# A helical minibinder against an Apea-like HEPN domain

The binder covered a largely helical surface on an Apea-like HEPN domain-containing protein from Sphingobacteriaceae. That surface comprised a hydrophobic stretch near the N-terminus, a polar patch, and a ridge where a later helix ends in phenylalanine and histidine.

Target sequence, possibly one domain of the protein: MINWINQKLNVNLDPNGLESIKDFSLIWNIFERQVGGMRFTINTAEVSLSQNQFQQAEFQTCYDYFRNRYTGDAVALNRFEHLNFRPNDRQAYVRQVLEDPASSTANIVLALTIIVYRLRNNLFHGEKDMRFIDGQVDNFEQANAFLKTLLNYYP

Starting binder, 64 residues: MSEEERREEERRQRKAMRVLLISFMLELIAAIVASGNTSVGAIDYIESMLRNIAELIELYLNDD

The predicted pose of the binder on its target:
């Protein structure tokens, strides 16, 4: 299917990454409804998330993945910039939480939520992160794992 | 490849991805409807997917 589509439309969609992107597009809709109501905003998500007692061990793998991807050296910082944060997306907050391994569990979960939101927006808008950032398949796999873990706290 | 050709390829890929995301959501909506699930949760999920589909259509139509 995807190989035929790529050839017919002269595009280069990754078949393996496509399964993770398919899953993400569906899981995001569940998450958005549970946490942000009909419209996701970071403020609405923060309120909803604050009502839970998250266990940090469940999020540690995802947190370590995005820390490694977005902090430490110039390549990682360039990847972080390609999340294309808008003025109200709390970029400095997310950077601080990723750089501080002693961040609280609540801050870790919120920062990861914001990162996943930026991945969703970049996917919809076709921002250049899809071409300039390696590991997009791994990003959506980690985002999916994060969202499923998070959603287990909601009935 | 010229810069113009590269920009057209990028635009084509963006539009293809948006169409694919729309079809993923439509496929799931159709499955929910075929299952007969009329719970409030299922209807809310369908509404969320329709809102995201509308956003993807707007982005598709406005992408030069």

Binder helix 1 lay along the hydrophobic stretch, helix 2 crossed the polar patch around target N29, E32 and R33, and both met target F124. All structures and binding outcomes here were computed, and none was measured. Each design was made from, and compared with, the best one up to that point, called the baseline.

## Helix 1 along the hydrophobic stretch

L28M increased predicted affinity sharply and became the baseline. Leucine and methionine both rested against target L26, so the local contacts did not explain the gain. Elsewhere, binder A16 reached target L13 and binder S48 gained a hydrogen bond to the target N29 backbone, suggesting a small shift in seating.

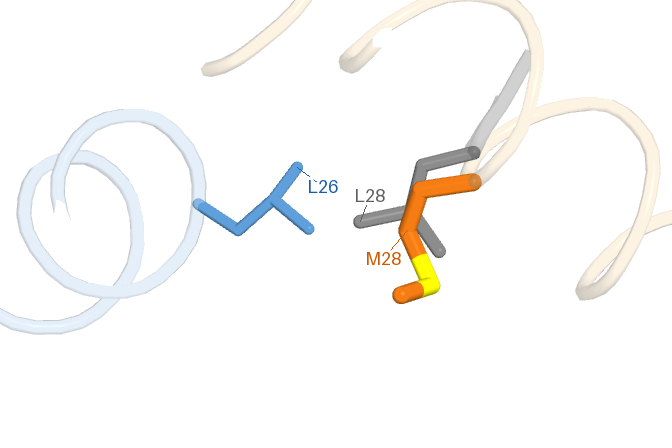
L28M beside target L26, with the old side chain in gray, the new one in orange and target residues in blue. The close-ups each come from a single predicted structure, whose polar contacts are dashed; the discussion ignores those that don't recur across predictions.

With R14N/M17I/L20M, computed binding went down steeply. N14 added a hydrogen bond to the target G126 backbone, but I17 only grazed target L13 and L123, where methionine had packed, and lost target I21. M20 extended beyond target L18 to I5 and K22, and the salt bridge from binder E27 to that lysine disappeared. No swap could be blamed individually.

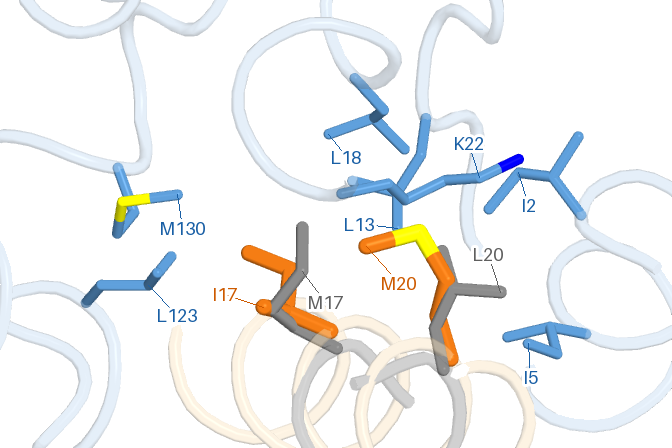
L20M and M17I among target I5, L13, L18, K22 and L123.

L20Y alone was predicted to be highly damaging. Like methionine, tyrosine reached target I5, L18 and K22, and binder E27 again lost its salt bridge. A long or bulky side chain here may crowd the lysine, outweighing any extra packing.

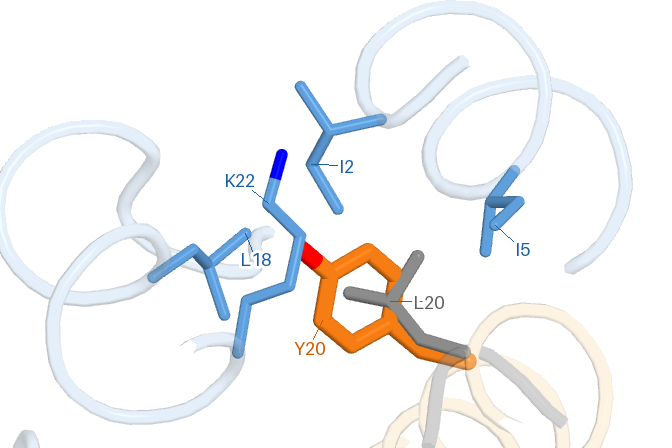
L20Y with target I2, I5, L18 and K22.

## Helix 2 at the polar patch

S48N improved predicted binding and was carried forward. Asparagine kept serine's hydrogen bonds to the side chain and backbone of target N29 and added one to target E32. Its longer amide, able both to donate and to accept hydrogen bonds, probably bridged the patch better. Binder R51 also bonded to the target M38 backbone, while binder L20 slipped off target L18.

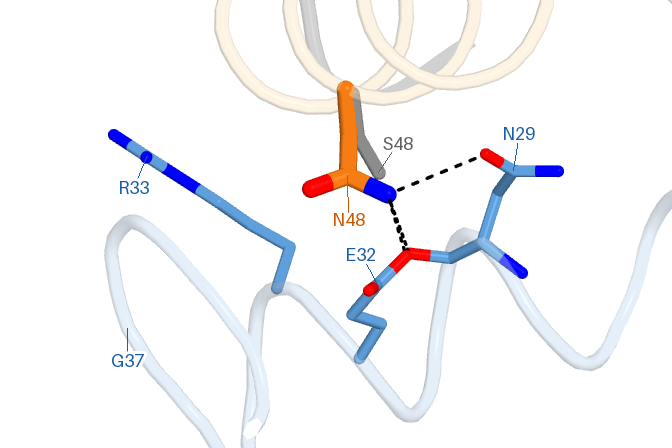
S48N with target N29, E32 and R33, the old binder overlaid on the new pose.

## Along the length of helix 1

I32T left predicted binding unchanged. Neither side chain at this helix 1 position touched the target consistently, which probably made the change in polarity unimportant. The baseline was kept.

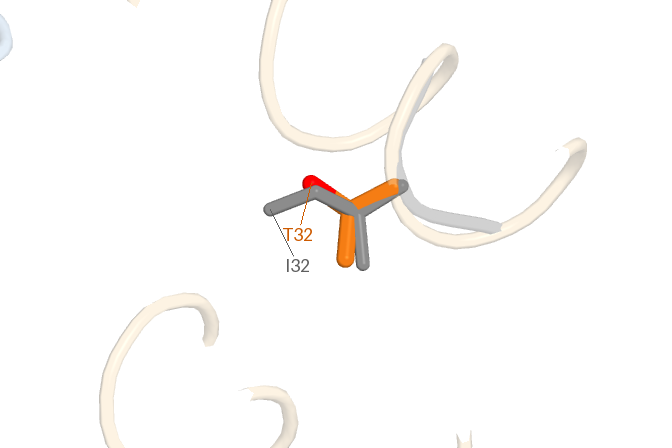
I32T, with the old binder overlaid and no target residue close enough to draw.

E9R was predicted to be tolerated, without advantage, and was not adopted. Glutamate had no lasting target contact, and arginine merely brushed the loop at target V11 and N12, so the reversed charge found no partner.

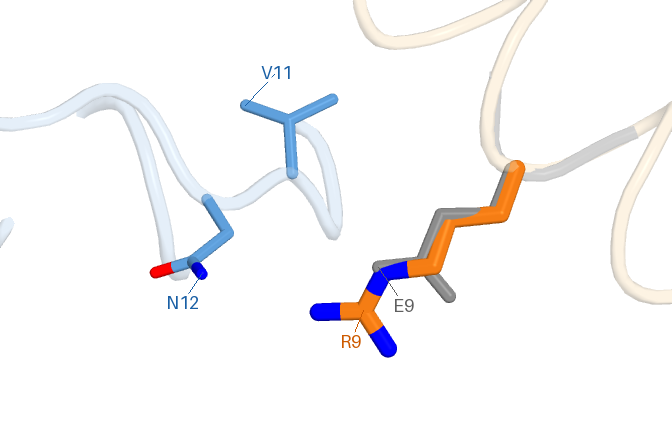
E9R near target V11 and N12, with the old binder overlaid.

For L20I, computed binding stayed level and the baseline stood. Isoleucine packed against target L13, whereas leucine by now had no stable contact. The compact, branched side chain apparently fitted where tyrosine had not, though it brought no gain alone.

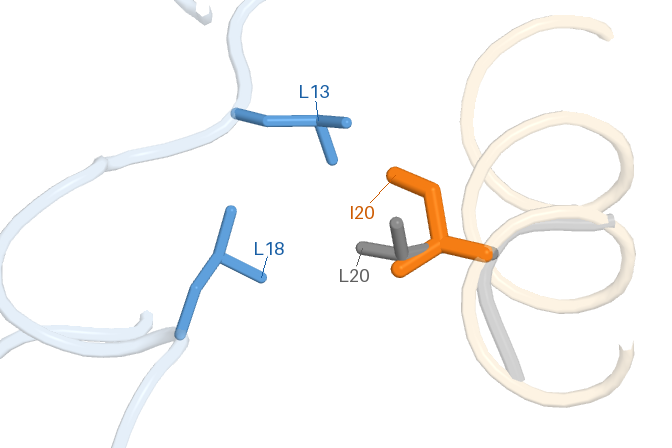
L20I beside target L13 and L18, with the old binder overlaid.

R14S made no appreciable difference to predicted affinity and was set aside. Arginine had leaned on target G126, and serine instead hydrogen-bonded to its backbone. The long, charged side chain therefore seemed dispensable.

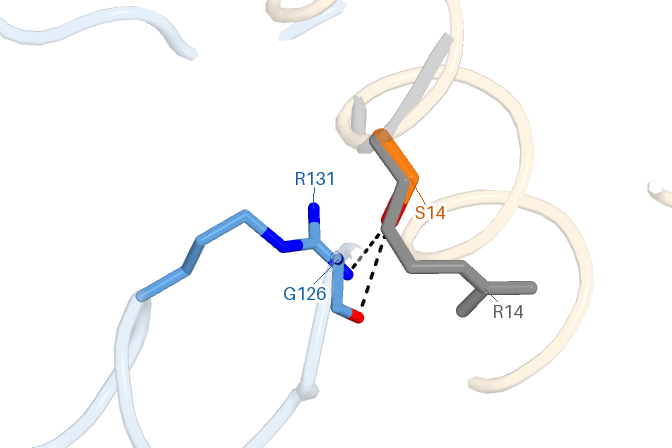
R14S near target G126 and R131, with the old binder overlaid.

## Across both helices

N37T/D44N/N48F was predicted to destabilize the complex severely. Binder loop position 37 stayed clear of the target. N44 still touched target R33 but lacked the charge for aspartate's salt bridge. F48 lay against target E32 and R33, giving up asparagine's hydrogen bonds to target N29 and E32. Covering charged groups with a nonpolar ring was a plausible cost, although it was not isolated.

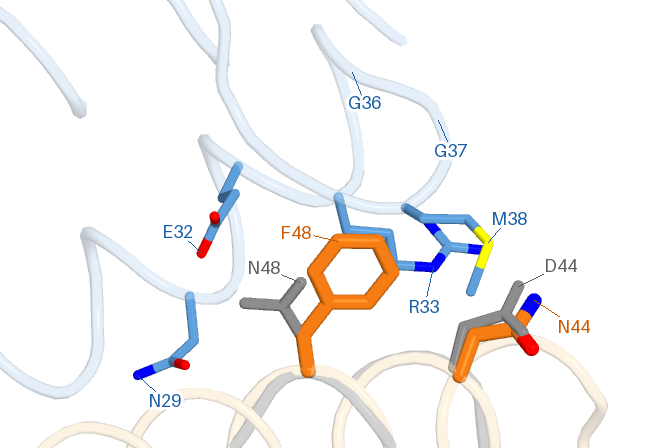
N48F and D44N with target N29, E32, R33 and M38, the old binder overlaid.

Predicted affinity increased with L20I/M28E/M49L, which became the baseline. I20 now nestled among target I2, I5 and L13. E28 kept methionine's contact with target L26, and L49 kept the packing and backbone hydrogen bond with target N29. Binder M25 newly met target S25 and F124, and binder E47 formed a salt bridge with target R33. Because L20I alone had been neutral, the benefit presumably came from the other swaps or from the combination.

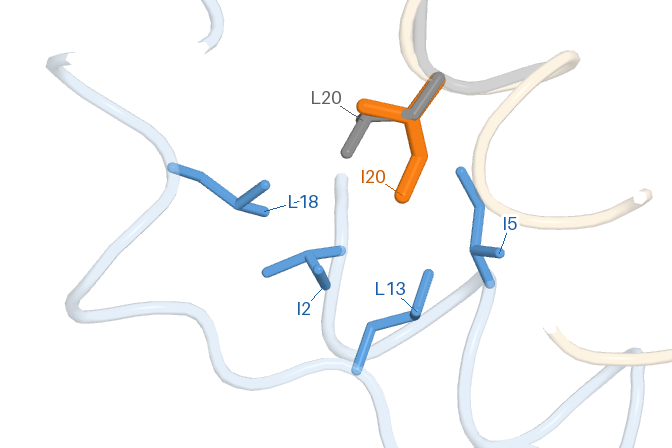
L20I among target I2, I5, L13 and L18, with the old binder overlaid.

N48Y/E55N/L59Y reduced predicted binding drastically, and no reliable bound arrangement emerged. In the baseline, N48 had bonded to target N29 and E32, E55 had formed salt bridges with target R39 and R120, and L59 had rested on target F124 and H125. The swaps removed a charge and added bulky rings along the binding face of helix 2, and their effects could not be separated.

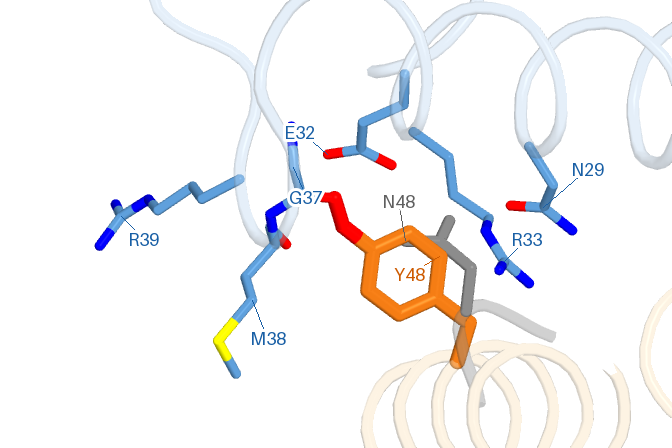
N48Y with target N29, E32, R33, M38 and R39.

Computed binding went down with R6F/E27R/R51E. F6 made a new contact with target R131, but R27 could not pair with target K22 as glutamate had. E51 removed a positive charge close to target R33, yet gave up arginine's hydrogen bond to the target M38 backbone and most of its packing there. These losses apparently outweighed the gains.

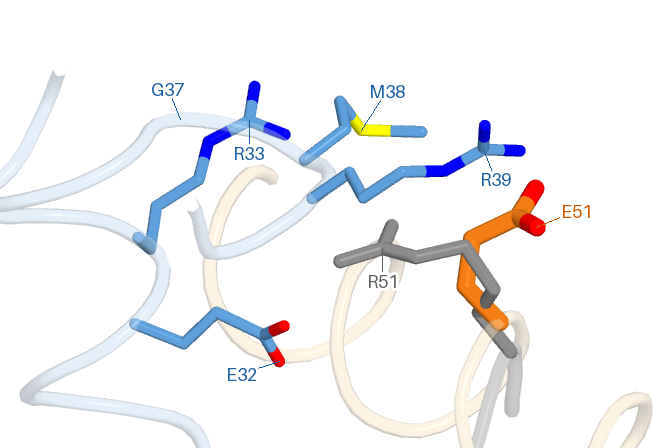
R51E near target E32, R33, M38 and R39.

## The R33 side and the F124 ridge

Y45D decreased predicted affinity. Tyrosine had covered target N29 and I30, whereas aspartate formed a salt bridge with target R33. Binder D44 and E47 both lost their own bridges to that arginine. The added acid seemed to compete for a partner already engaged, while the ring's packing was forfeited.

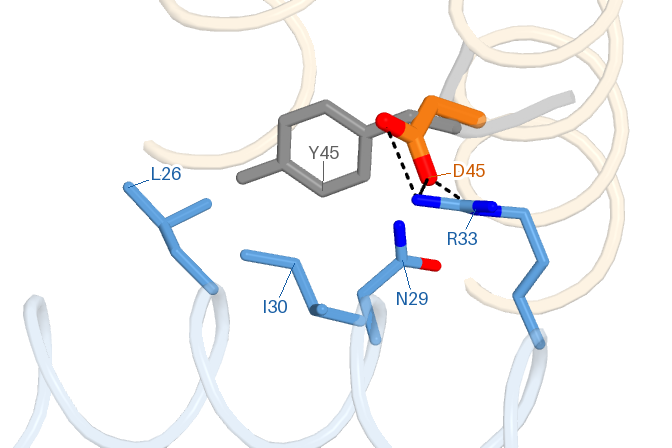
Y45D with target L26, N29, I30 and R33.

R14H/I20V/L21S was predicted to be very damaging. H14 gained a hydrogen bond to the target E127 backbone, and V20 kept target I2 and I5 but lost L13. S21 hardly reached target L123, where leucine had packed against both L123 and F124. Binder M25 also left the ridge, and the bridge from binder E27 to target K22 broke. Thinner hydrophobic packing was a likely cause, though no swap was tested separately.

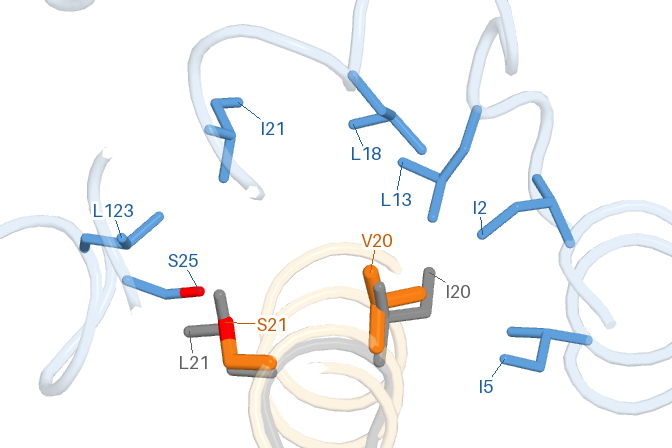
I20V and L21S among target I2, I5, L13, I21 and L123.

After D44S, predicted binding was essentially unchanged, and the baseline was retained. Serine still touched target R33 without a salt bridge, perhaps an affordable loss because binder E47 also paired with that arginine. This suggested that the lost charge at 44 was not the main problem in N37T/D44N/N48F.

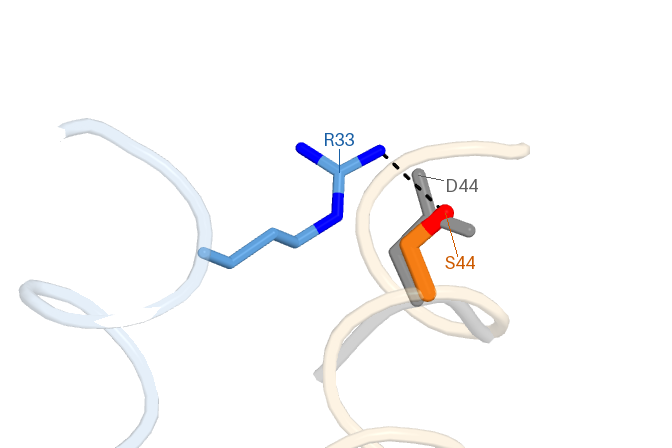
D44S beside target R33.

A16V/R51V/N52I sent computed binding far down and left the binder without a dependable placement. A16 had fitted against target V11 and L13, R51 had bonded to the target M38 backbone, and N52 had linked target N29, E32 and R120. Valine and isoleucine side chains cannot form such hydrogen bonds, and their branching is less favorable in helices. Either factor may have contributed.

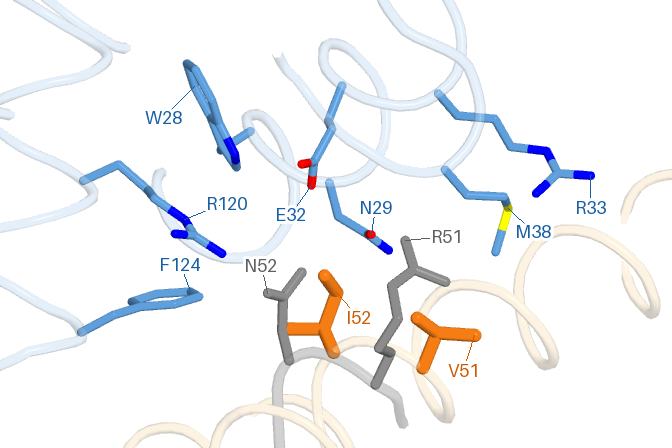
N52I and R51V with target N29, E32, M38, R120 and F124.

Y45R reduced predicted binding. Arginine kept contact with target I30 but not N29, and binder N48 and N52 each lost a hydrogen bond to target N29. With either charge now disfavored at 45, tyrosine appeared to help by packing against that asparagine.

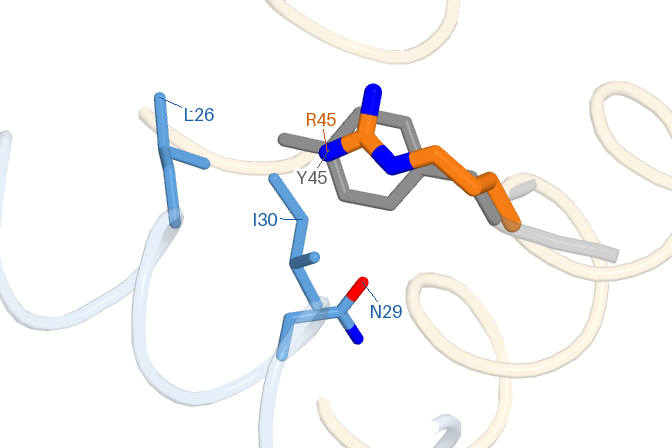
Y45R beside target L26, N29 and I30.

Predicted affinity fell markedly with E10A/R14E/Y45W. A10 exchanged a glancing contact with target R131 for packing on target M130, and E14 stayed against target G126. W45 touched target I30 but, despite being aromatic, missed N29. Binder E27 also lost its bridge to target K22. The contacts did not single out a cause.

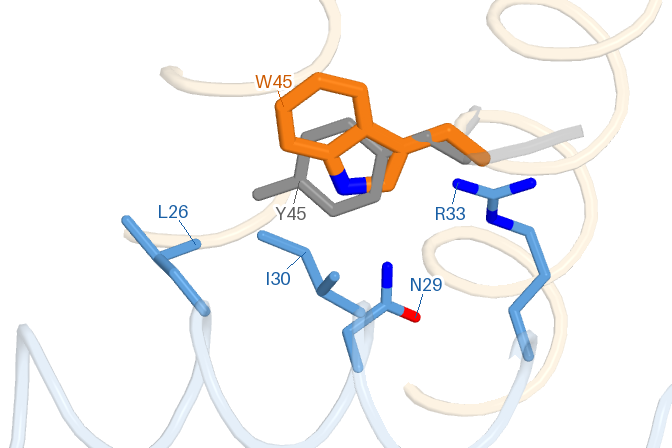
Y45W with target L26, N29, I30 and R33.

M17L/R18Q/Y45T was predicted to destabilize the complex strongly. L17 preserved packing on target L123. Q18 hydrogen-bonded to the backbone of target F124 only, whereas arginine had also reached H125, a fitting place for a positive charge at a helix's C-terminal end. T45 left target N29 and I30 and scarcely met R33, and binder L21 lost target F124. Both helices seemed to loosen, with the blame unresolved.

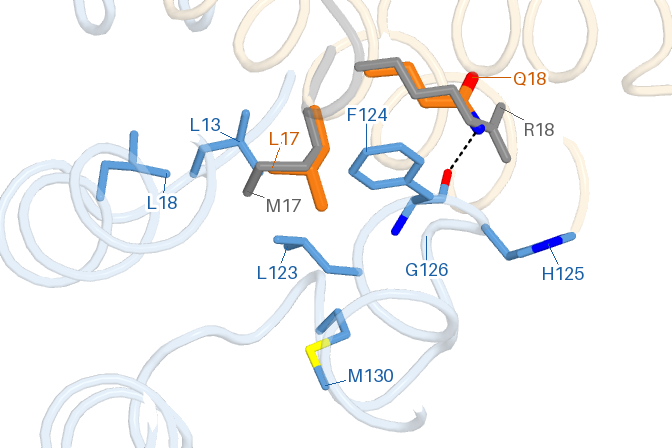
M17L and R18Q near target L123, F124, H125 and G126.

## What the target favored

The best design carried L20I, L28E, S48N and M49L. Its modelled interface was confident, and its predicted binding was much improved over the start.

Final sequence: MSEEERREEERRQRKAMRVILISFMLEEIAAIVASGNTSVGAIDYIENLLRNIAELIELYLNDD

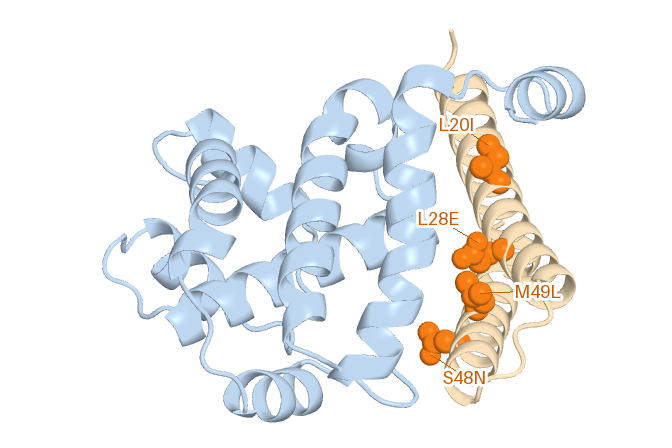
The final complex, with the target in pale blue, the binder in pale orange and side chains changed from the start as orange spheres.

On helix 2, the predictions favored amides at binder positions 48 and 52, bonding to target N29 and E32, with Y45 packed against target N29 and I30. Binder R51 held the target M38 backbone, and binder E55 paired with target R39 and R120. Hydrophobic binder residues M17, L21, M25, L56 and L59 covered the ridge at target L123 to H125, whose backbone was bound by binder R18. Position 20 suited isoleucine or leucine, beside an acidic residue at 27 for target K22. Support for many of these choices came only from contacts and combined swaps.

Binder positions 9, 14, 32 and 44 each accepted a substitution, and position 28 accommodated methionine or glutamate. The predictions argued against tyrosine at 20 and a charge at 45 and, less directly, against aromatic rings at 48, a nonpolar residue at 52 and a small polar one at 21. They favored compact hydrophobic packing around an intact hydrogen-bond network at target N29.